The target is the archaeal large ribosomal subunit protein uL23.

Target sequence: MEPYEVLLYSLMTEKAVGMASSENKLTFAVSKIANKEEIATAVEKAYKVKVKGVVTQRTFKGLKKAIVKLDPQFSAEEIASRIGAF

Starting antibody Fv, with each chain numbered sequentially: VH: QVQLQQPGAELVKPGASVKLSCKASGYTFSYYKIHWVKQRPGRGLEWIGRIFPEADTTAYNEKFKSKATLTVDKPSSTAYMALSSLTSADSAVYYCARTSPVVFDAGIYWGQGTTLTVSS VL: QAVVTQESALTTSPGETVTLTCRSSTGAVTTSNNANWVQEKPDHLFTGLIGGTDNRSPGVPARFSGSLIGDKAALTITGGQTEDEAIYFCALTTLTDTVFGGGTKLTVL

The two are predicted to dock like this:
């Protein structure tokens, strides 16, 4: 699957933004049919990073939410800032 | 096949307001940002702003904050830009363009542009 | 607001490599500026080529590449073709604003 088929948009809640700086995590709304491996691959392709882990959960709007932890050599905060700017 | 459809031309008088439309098709409208861009001869391109329908967020070029208002109608998959207090300086071609909120693409899909003429 | 500067015109030949540059008045261009490159062909035909400095958009020929060279963003066309004759705009983004350059007219002779 192409990254744009898996990753729908970035969540920019206060908690999600905080996790980017404090826990090196990015938060996305993702395709309901995407599994954790597909989500990790999509993030690695889209941002040229390495993923350490993915946690998924349902949202109250019926979308699938993914919290993606990056390898320490990459900055989730830097990537989140670039996503939000454009 | 992704398309952004804009009216070809609008003619308005100075001091009036106008609402320009950009009708999207071929994709899930609310999941993509819509940008608006102004083109005048010899002046290049000016970014006016963008709207992200899913989050209901906007960003504006400071030069256009008092001139332009961006809205969407999700049921019709249509983005709108309202321009107020029109002058001859607002005569231009106005484009809408789509970008992804999650991948760094260049906005492959542009509307054909609406030529706005402000004339007394 | 930043001023984004591009070469006004460049000339190349089929098969040659040409590099277009994009400079900011506020300092060095970095990945944080999310440089975008768009192509304008006759009758206002705009096509996005490169986003986020170096990410080629789907369907864009591989001869187009984006990079940072020194303090500038760059669009390189490796082995240019006659259909590449066009105006090329760069756009640089900050947290609050996106600014286009004046565009580079590329002639392919």
């Amino acid at each position: 699957m192409e990254p744009y088929e898996v990753l729908l948009y970035s969540l920019m809640t206060e908690k999600a933004v905080g996790m980017a700086s404090s826990e090196n995590k990015l938060t996305f709304a993702v395709s309901k049919i995407a599994n954790k491996e597909e989500i990790a691959t999509a993030v690695e392709k889209a941002y040229k990073v390495k993923v350490k882990g993915v946690v998924t959960q349902r949202t109250f709007k019926g979308l699938k939410k993914a919290i993606v932890k990056l390898d320490p050599q990459f900055s989730a905060e830097e990537i989140a800032s670039r996503i939000g700017a454009f | 096949q992704v398309q952004l459809q804009q009216p070809g031309a609008e003619l308005v008088k100075p001091g009036a307001s106008v609402k320009l439309s950009c009708k999207a098709s071929g994709y899930t409208f609310s999941y993509y940002k819509i940008h608006w861009v102004k083109q005048r001869p010899g002046r290049g391109l000016e970014w006016i702003g963008r709207i992200f329908p899913e989050a209901d967020t906007t960003a504006y070029n400071e030069k256009f904050k008092s001139k332009a208002t961006l809205t969407v109608d999700k049921p019709s998959s249509t983005a709108y830009m309202a321009l107020s207090s029109l002058t001859s300086a607002d005569s231009a071609v106005y484009y809408c363009a789509r970008t992804s909120p999650v991948v760094f693409d260049a906005g492959i899909y542009w509307g054909q542009g609406t030529t706005l003429t402000v004339s007394s | 607001q930043a001023v984004v500067t591009q070469e006004s015109a460049l000339t190349t030949s089929p098969g040659e490599t040409v590099t277009l540059t994009c400079r900011s008045s506020t300092g060095a261009v970095t990945t944080s500026n999310n440089a975008n490159w768009v192509q304008e062909k006759p009758d206002h035909l705009f096509t996005g080529l490169i986003g986020g400095t170096d990410n080629r958009s789907p369907g864009v020929p591989a001869r187009f590449s984006g990079s940072l060279i020194g303090d500038k963003a760059a669009l390189t066309i490796t082995g240019g073709q006659t259909e590449d004759e066009a105006i090329y705009f760069c756009a640089l983004t900050t947290l609050t604003d996106t600014v286009f350059g004046g565009g580079t007219k590329l002639t392919v002779l």

All structures and binding effects here are computed, not measured.

## Light-chain 93

With phenylalanine in place of light-chain Thr93, binding is predicted to stay flat, so the starting design remains the current lead. The threonine, in CDR-L3, rests against the target's Ala85 and Phe86. The ring keeps Phe86, while light-chain Leu95 takes over Ala85, so the extra bulk seems only to redistribute the packing.

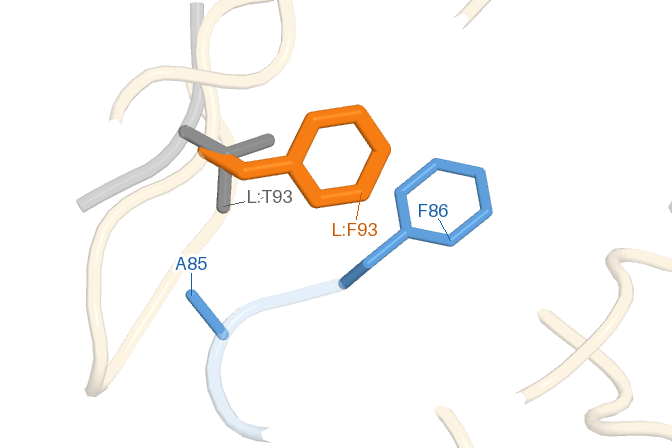
Phenylalanine in place of light-chain Thr93 near target Ala85 and Phe86, with the old side chain gray, the new one orange and target residues blue. Only one of the repeated predictions is pictured each time, with dashes for its possible hydrogen bonds; the text follows the consensus of the predictions, so the two can differ.

## Heavy-chain 54 and 101, light-chain 32

Consider tyrosine in place of heavy-chain Glu54, arginine in place of heavy-chain Pro101 and aspartate in place of light-chain Ser32. Predicted affinity falls far below the current lead's, and no reliable pose emerges.

In the lead, Glu54 and Pro101 both pack against the target's Tyr9, with Glu54 also hydrogen-bonding to it, while Ser32 only grazes target Arg82. Enlarging both of those Tyr9 partners may disrupt the fit, but no single mutation can be blamed.

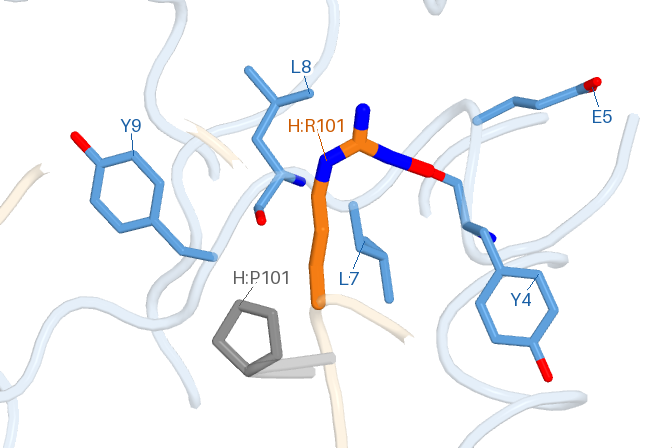
Arginine in place of heavy-chain Pro101, with target Tyr4, Leu7, Leu8 and Tyr9.

## Light-chain 36 and 93

With valine in place of light-chain Asn36 and tryptophan in place of light-chain Thr93, modelled binding is on par with the current lead, which stays.

Tryptophan keeps the packing on target Ala85 and Phe86 and adds a hydrogen bond to the Ala85 backbone. Valine, however, hardly reaches Phe86, which the asparagine packed against, and light-chain Asn34 loses a hydrogen bond to target Arg82. Gains and losses may cancel.

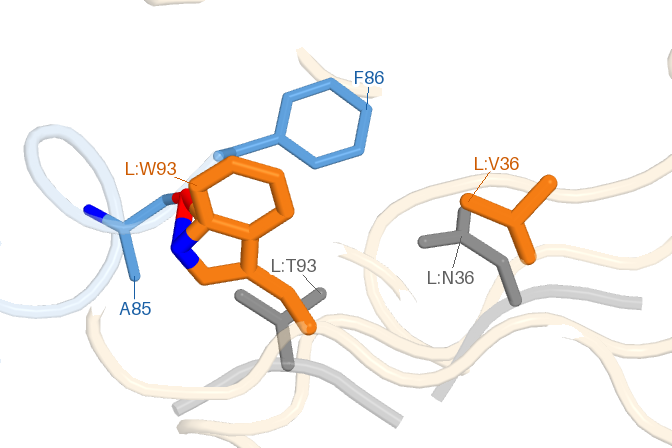
Tryptophan in place of light-chain Thr93 and valine in place of light-chain Asn36, with target Ala85 and Phe86.

## Heavy-chain 103

Tryptophan in place of heavy-chain Val103 is expected to leave the binder level with the current lead, and is not kept.

This CDR-H3 valine packs on target Pro3. The indole spreads further, across Tyr4, Leu7, Ala42, Lys45 and Ala46, and the residue hydrogen-bonds to the Tyr4 backbone. Meanwhile, light-chain Asn34 loses its bond to the target's Arg82 backbone. Covering more surface does not necessarily improve the prediction.

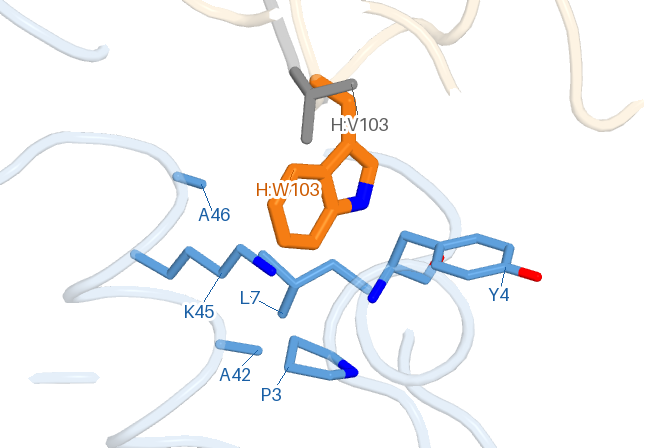
Tryptophan in place of heavy-chain Val103, with target Pro3, Tyr4, Leu7, Ala42, Lys45 and Ala46.

## Heavy-chain 103, light-chain 94

Aspartate in place of heavy-chain Val103, plus serine in place of light-chain Thr94, versus the current lead: the predicted advantage goes to the lead.

Aspartate gives up target Pro3 and merely brushes Arg82 and Ile83, while light-chain 94 is peripheral with either side chain. Heavy-chain Tyr31 also loses target Leu8, and heavy-chain Thr99 loses target Phe86. A charge may be unwelcome on this nonpolar patch, though the aspartate is not tested alone.

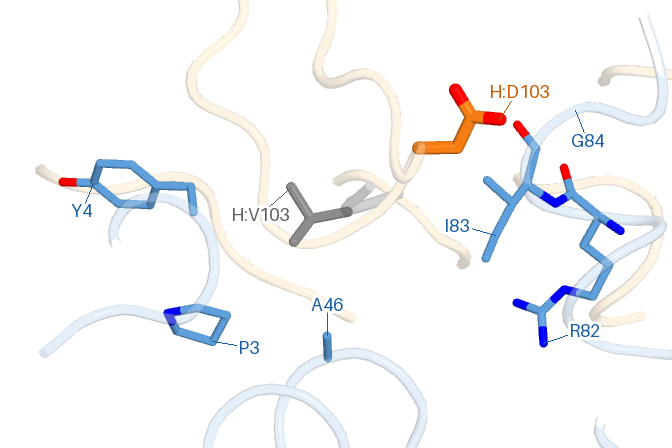
Aspartate in place of heavy-chain Val103, with target Pro3, Tyr4, Ala46, Arg82 and Ile83.

## Heavy-chain 52, light-chain 93

If leucine goes in place of heavy-chain Phe52 and glutamate in place of light-chain Thr93, binding is predicted to go down, so the lead stands.

Glutamate trades packing on target Ala85 and Phe86 for a salt bridge with Arg82. Leucine fails to hold the target's Tyr9 as the CDR-H2 phenylalanine did, and neighboring heavy-chain Glu54 lets go of Tyr9 too. The salt bridge apparently cannot make up for these losses.

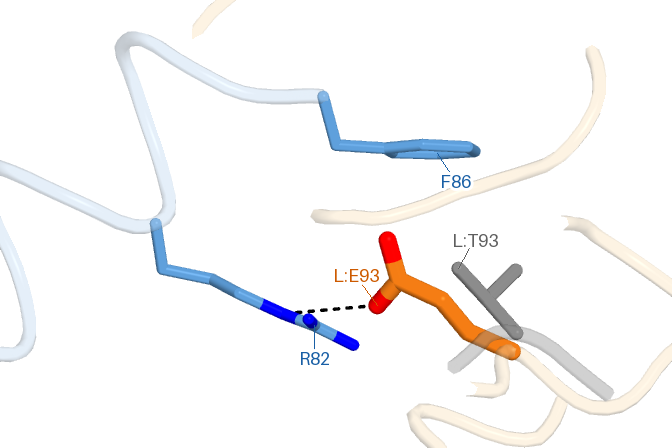
Glutamate in place of light-chain Thr93, with target Arg82 and Phe86 and the old binder overlaid on the new pose.

## Heavy-chain 105, light-chain 33

Take serine in place of heavy-chain Asp105 and glutamine in place of light-chain Asn33. Predicted affinity rises, and this variant becomes the current lead.

Neither position makes lasting contact with the target, before or after, although light-chain Asn34 now packs against target Arg82. The contacts explain little here. An indirect effect on loop shape or charge is possible.

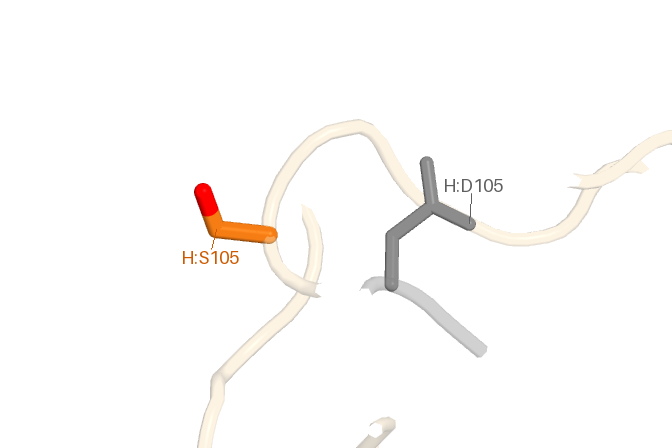
Serine in place of heavy-chain Asp105, with the old binder overlaid on the new pose and no target residue near enough to draw.

## Heavy-chain 99 and 103, light-chain 34

With isoleucine in place of heavy-chain Thr99, proline in place of heavy-chain Val103 and aspartate in place of light-chain Asn34, computed binding is far worse than the current lead's. The variant has no dependable pose and is dropped.

All these positions engage the target in the lead: Thr99 at Phe86, Val103 at Pro3, Tyr4 and Leu7, and Asn34 at Arg82. Proline could distort CDR-H3, and aspartate lacks asparagine's side-chain hydrogen-bond donor, but their effects cannot be separated.

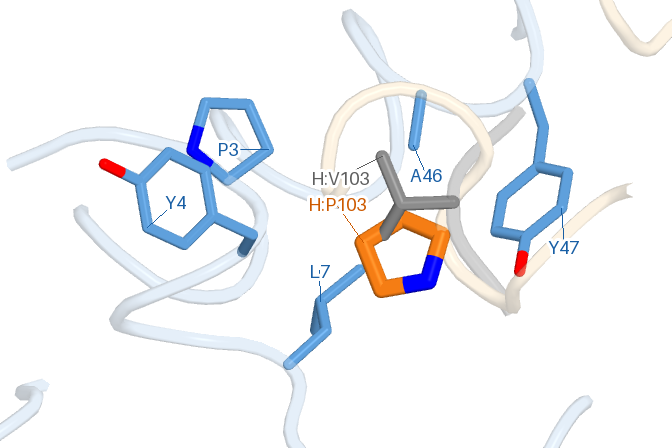
Proline in place of heavy-chain Val103, with target Pro3, Tyr4, Leu7, Ala46 and Tyr47.

## Heavy-chain 33, light-chain 95

Tyrosine in place of heavy-chain Lys33, with serine in place of light-chain Leu95, is predicted to bind about as well as the current lead, which is retained.

The CDR-H1 lysine packs on target Phe86 and hydrogen-bonds to its backbone, whereas tyrosine lies against Gly84. Serine gives up the leucine's packing on target Gly84 and Ala85. Light-chain Asn36 gains a bond to the target's Phe86 backbone, perhaps helping to compensate.

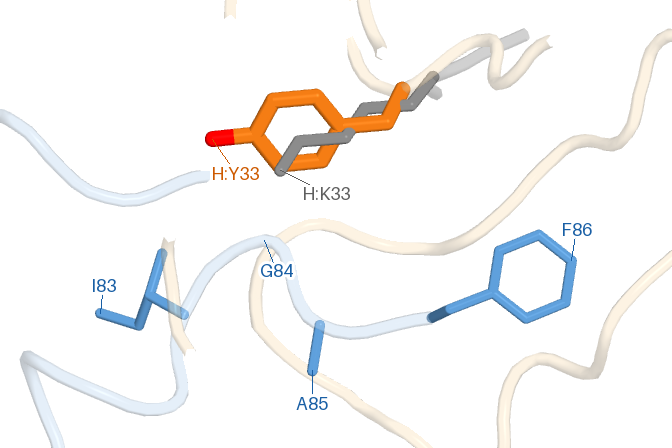
Tyrosine in place of heavy-chain Lys33, with target Ile83, Gly84, Ala85 and Phe86.

## Heavy-chain 102

Tryptophan in place of heavy-chain Val102 versus the current lead: the lead wins by a wide predicted margin, and the variant cannot be placed with confidence.

The valine nestles among target Leu7, Tyr9, Ser10 and Phe28, and its backbone hydrogen-bonds to Tyr47. Since this is the only mutation, the likely reading is a snug pocket with no room for an indole.

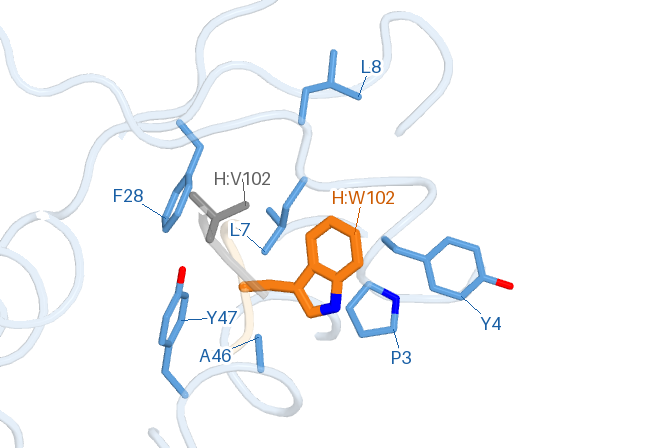
Tryptophan in place of heavy-chain Val102, with target Leu7, Leu8, Phe28 and Tyr47.

## Light-chain 32, 52 and 94

If the light chain takes arginine in place of Ser32, alanine in place of Gly52 and isoleucine in place of Thr94, modelled binding goes down and the lead is unchanged.

All the original residues sit at the fringe of the interface. Arginine now packs on target Glu78 without forming a salt bridge, alanine skims Arg82 as glycine did, and isoleucine loses a faint touch on Ala85. These small shifts do not explain the decline.

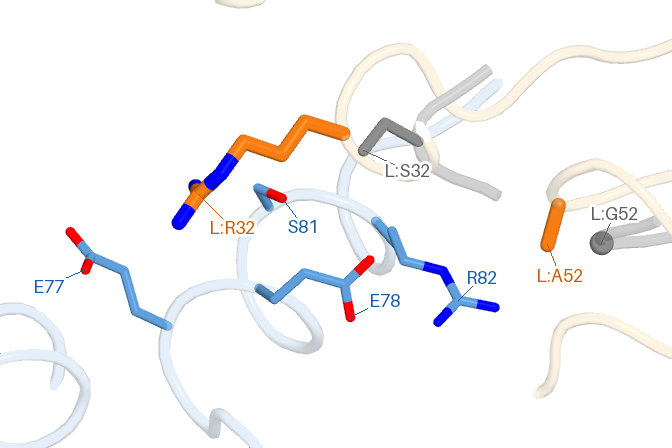
Arginine in place of light-chain Ser32 and alanine in place of light-chain Gly52, with target Glu77, Glu78, Ser81 and Arg82.

## Heavy-chain 33 and 108, light-chain 93

Consider tyrosine in place of heavy-chain Lys33, leucine in place of heavy-chain Ile108 and alanine in place of light-chain Thr93. Predicted affinity improves, and all three carry forward in the current lead.

Tyrosine again swaps target Phe86 for Gly84, alanine loosens the contact with Ala85, and position 108 stays off the target. Elsewhere, heavy-chain Glu54 gains a salt bridge with target Lys61 and heavy-chain Phe104 packs on target Tyr47. The same tyrosine was part of a tie earlier, so the credit belongs to the combination.

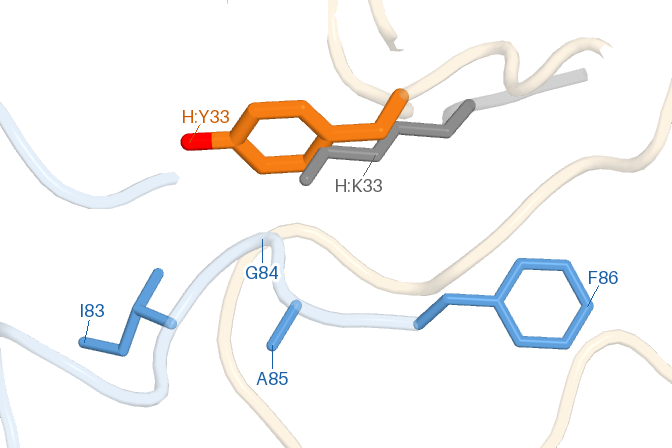
Tyrosine in place of heavy-chain Lys33, with target Ile83 through Phe86.

## Heavy-chain 100

With histidine in place of heavy-chain Ser100, computed binding is better than the current lead's, and the variant takes over.

The serine has no stable target contact. Histidine packs against Tyr4 and Leu8 and hydrogen-bonds to the Leu7 backbone, so a ring with polar nitrogens seems well suited to this spot. Heavy-chain Val102 also reaches target Ile83, and heavy-chain Val103 regains target Tyr4 and Leu7, which it lost in the previous step. The recent Lys61 salt bridge disappears, yet the prediction still improves.

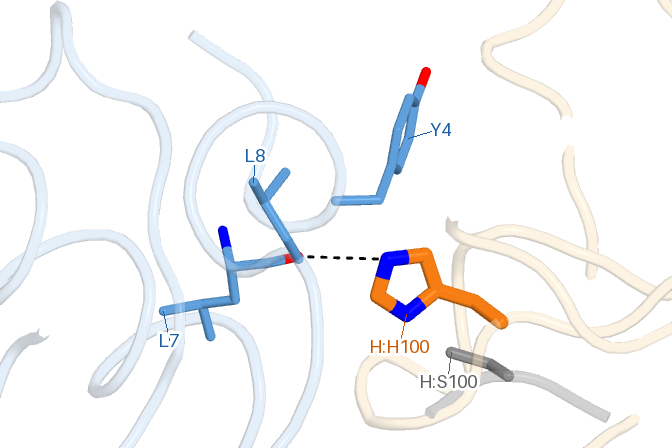
Histidine in place of heavy-chain Ser100, with target Tyr4, Leu7 and Leu8.

## Heavy-chain 31 and 33, light-chain 54

Isoleucine in place of heavy-chain Tyr31, phenylalanine in place of heavy-chain Tyr33 and isoleucine in place of light-chain Asp54 are expected to make the binder inferior to the current lead, which stays.

Ile31 keeps target Leu8 and Tyr9. Phe33 sits on target Gly84, whereas Tyr33 has settled on Phe86 in the lead, and Ile54 loses a marginal contact with target Lys48. Each mutation removes a polar group, which may matter, but the contacts identify no clear culprit.

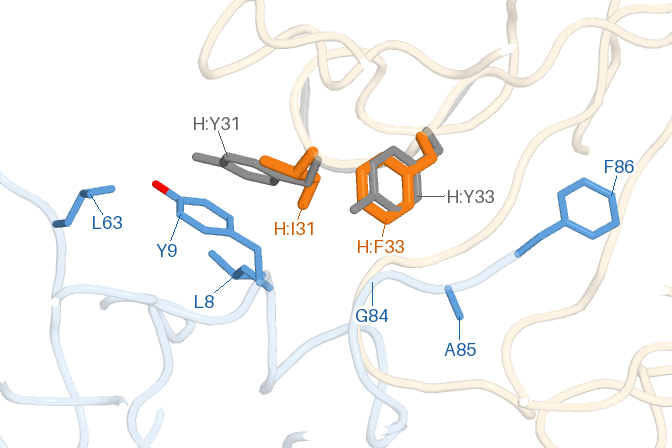
Isoleucine in place of heavy-chain Tyr31 and phenylalanine in place of heavy-chain Tyr33, with target Leu8, Tyr9, Gly84 and Phe86.

## Heavy-chain 103

Leucine in place of heavy-chain Val103 versus the current lead: the prediction strongly favors the lead.

Leucine packs on the same target residues as valine, Pro3, Tyr4 and Leu7, but heavy-chain His100 and Ala106 both lose Tyr4. It may unsettle the surrounding loop, though the contacts hardly account for so large a drop. Size alone is an unlikely answer, since tryptophan was tolerated here in the starting design.

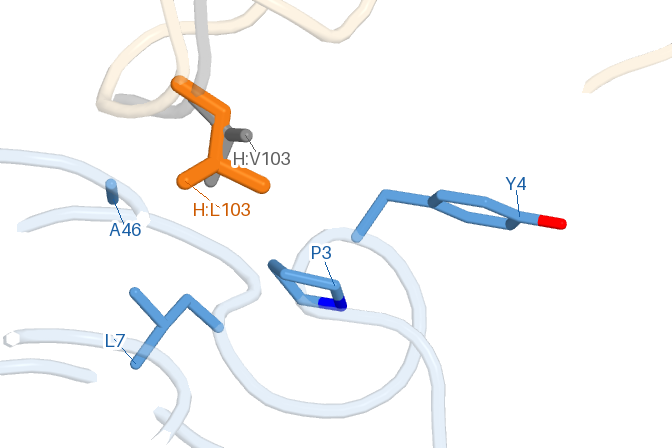
Leucine in place of heavy-chain Val103, with target Pro3, Tyr4, Leu7 and Ala46.

## What uL23 wants from a binder

The best design is the variant that introduced His100. It carries heavy-chain Tyr33, His100, Ser105 and Leu108, plus light-chain Gln33 and Ala93. Its modelled interface is confident, and it is predicted to bind far better than the start.

Final sequence: VH: QVQLQQPGAELVKPGASVKLSCKASGYTFSYYYIHWVKQRPGRGLEWIGRIFPEADTTAYNEKFKSKATLTVDKPSSTAYMALSSLTSADSAVYYCARTHPVVFSAGLYWGQGTTLTVSS VL: QAVVTQESALTTSPGETVTLTCRSSTGAVTTSQNANWVQEKPDHLFTGLIGGTDNRSPGVPARFSGSLIGDKAALTITGGQTEDEAIYFCALATLTDTVFGGGTKLTVL

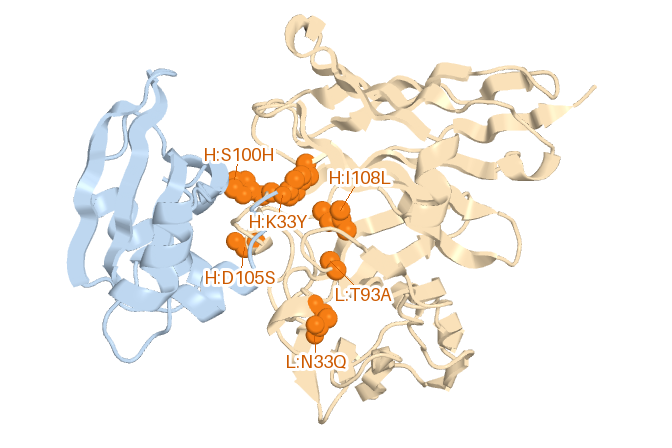
The final complex, with the target pale blue, the binder pale orange and side chains that differ from the start as orange spheres.

The predictions favor a close-fitting CDR-H3 against the target's N-terminal stretch. On the heavy chain, that means histidine at 100 to pack and reach the target's Leu7 backbone, a compact valine at 102 beside target Phe28, and valine at 103 over target Pro3, Tyr4 and Leu7. Target Tyr9 appears best served by keeping heavy-chain Tyr31, Phe52, Glu54 and Pro101 around it.

At the target's C-terminal end, the favored design offers Phe86 the aromatic heavy-chain Tyr33 and the nonpolar light-chain Leu95. It meets Arg82 with heavy-chain Phe104, light-chain Thr31 and the hydrogen-bonding amide of light-chain Asn34.

The clearest things to avoid are tryptophan at heavy-chain 102 and leucine at heavy-chain 103, each very costly on its own in these predictions. Aspartate or proline at 103 and changes to the residues around target Tyr9 also look unfavorable, though only tested in combination. Large rings at light-chain 93 bring no predicted gain.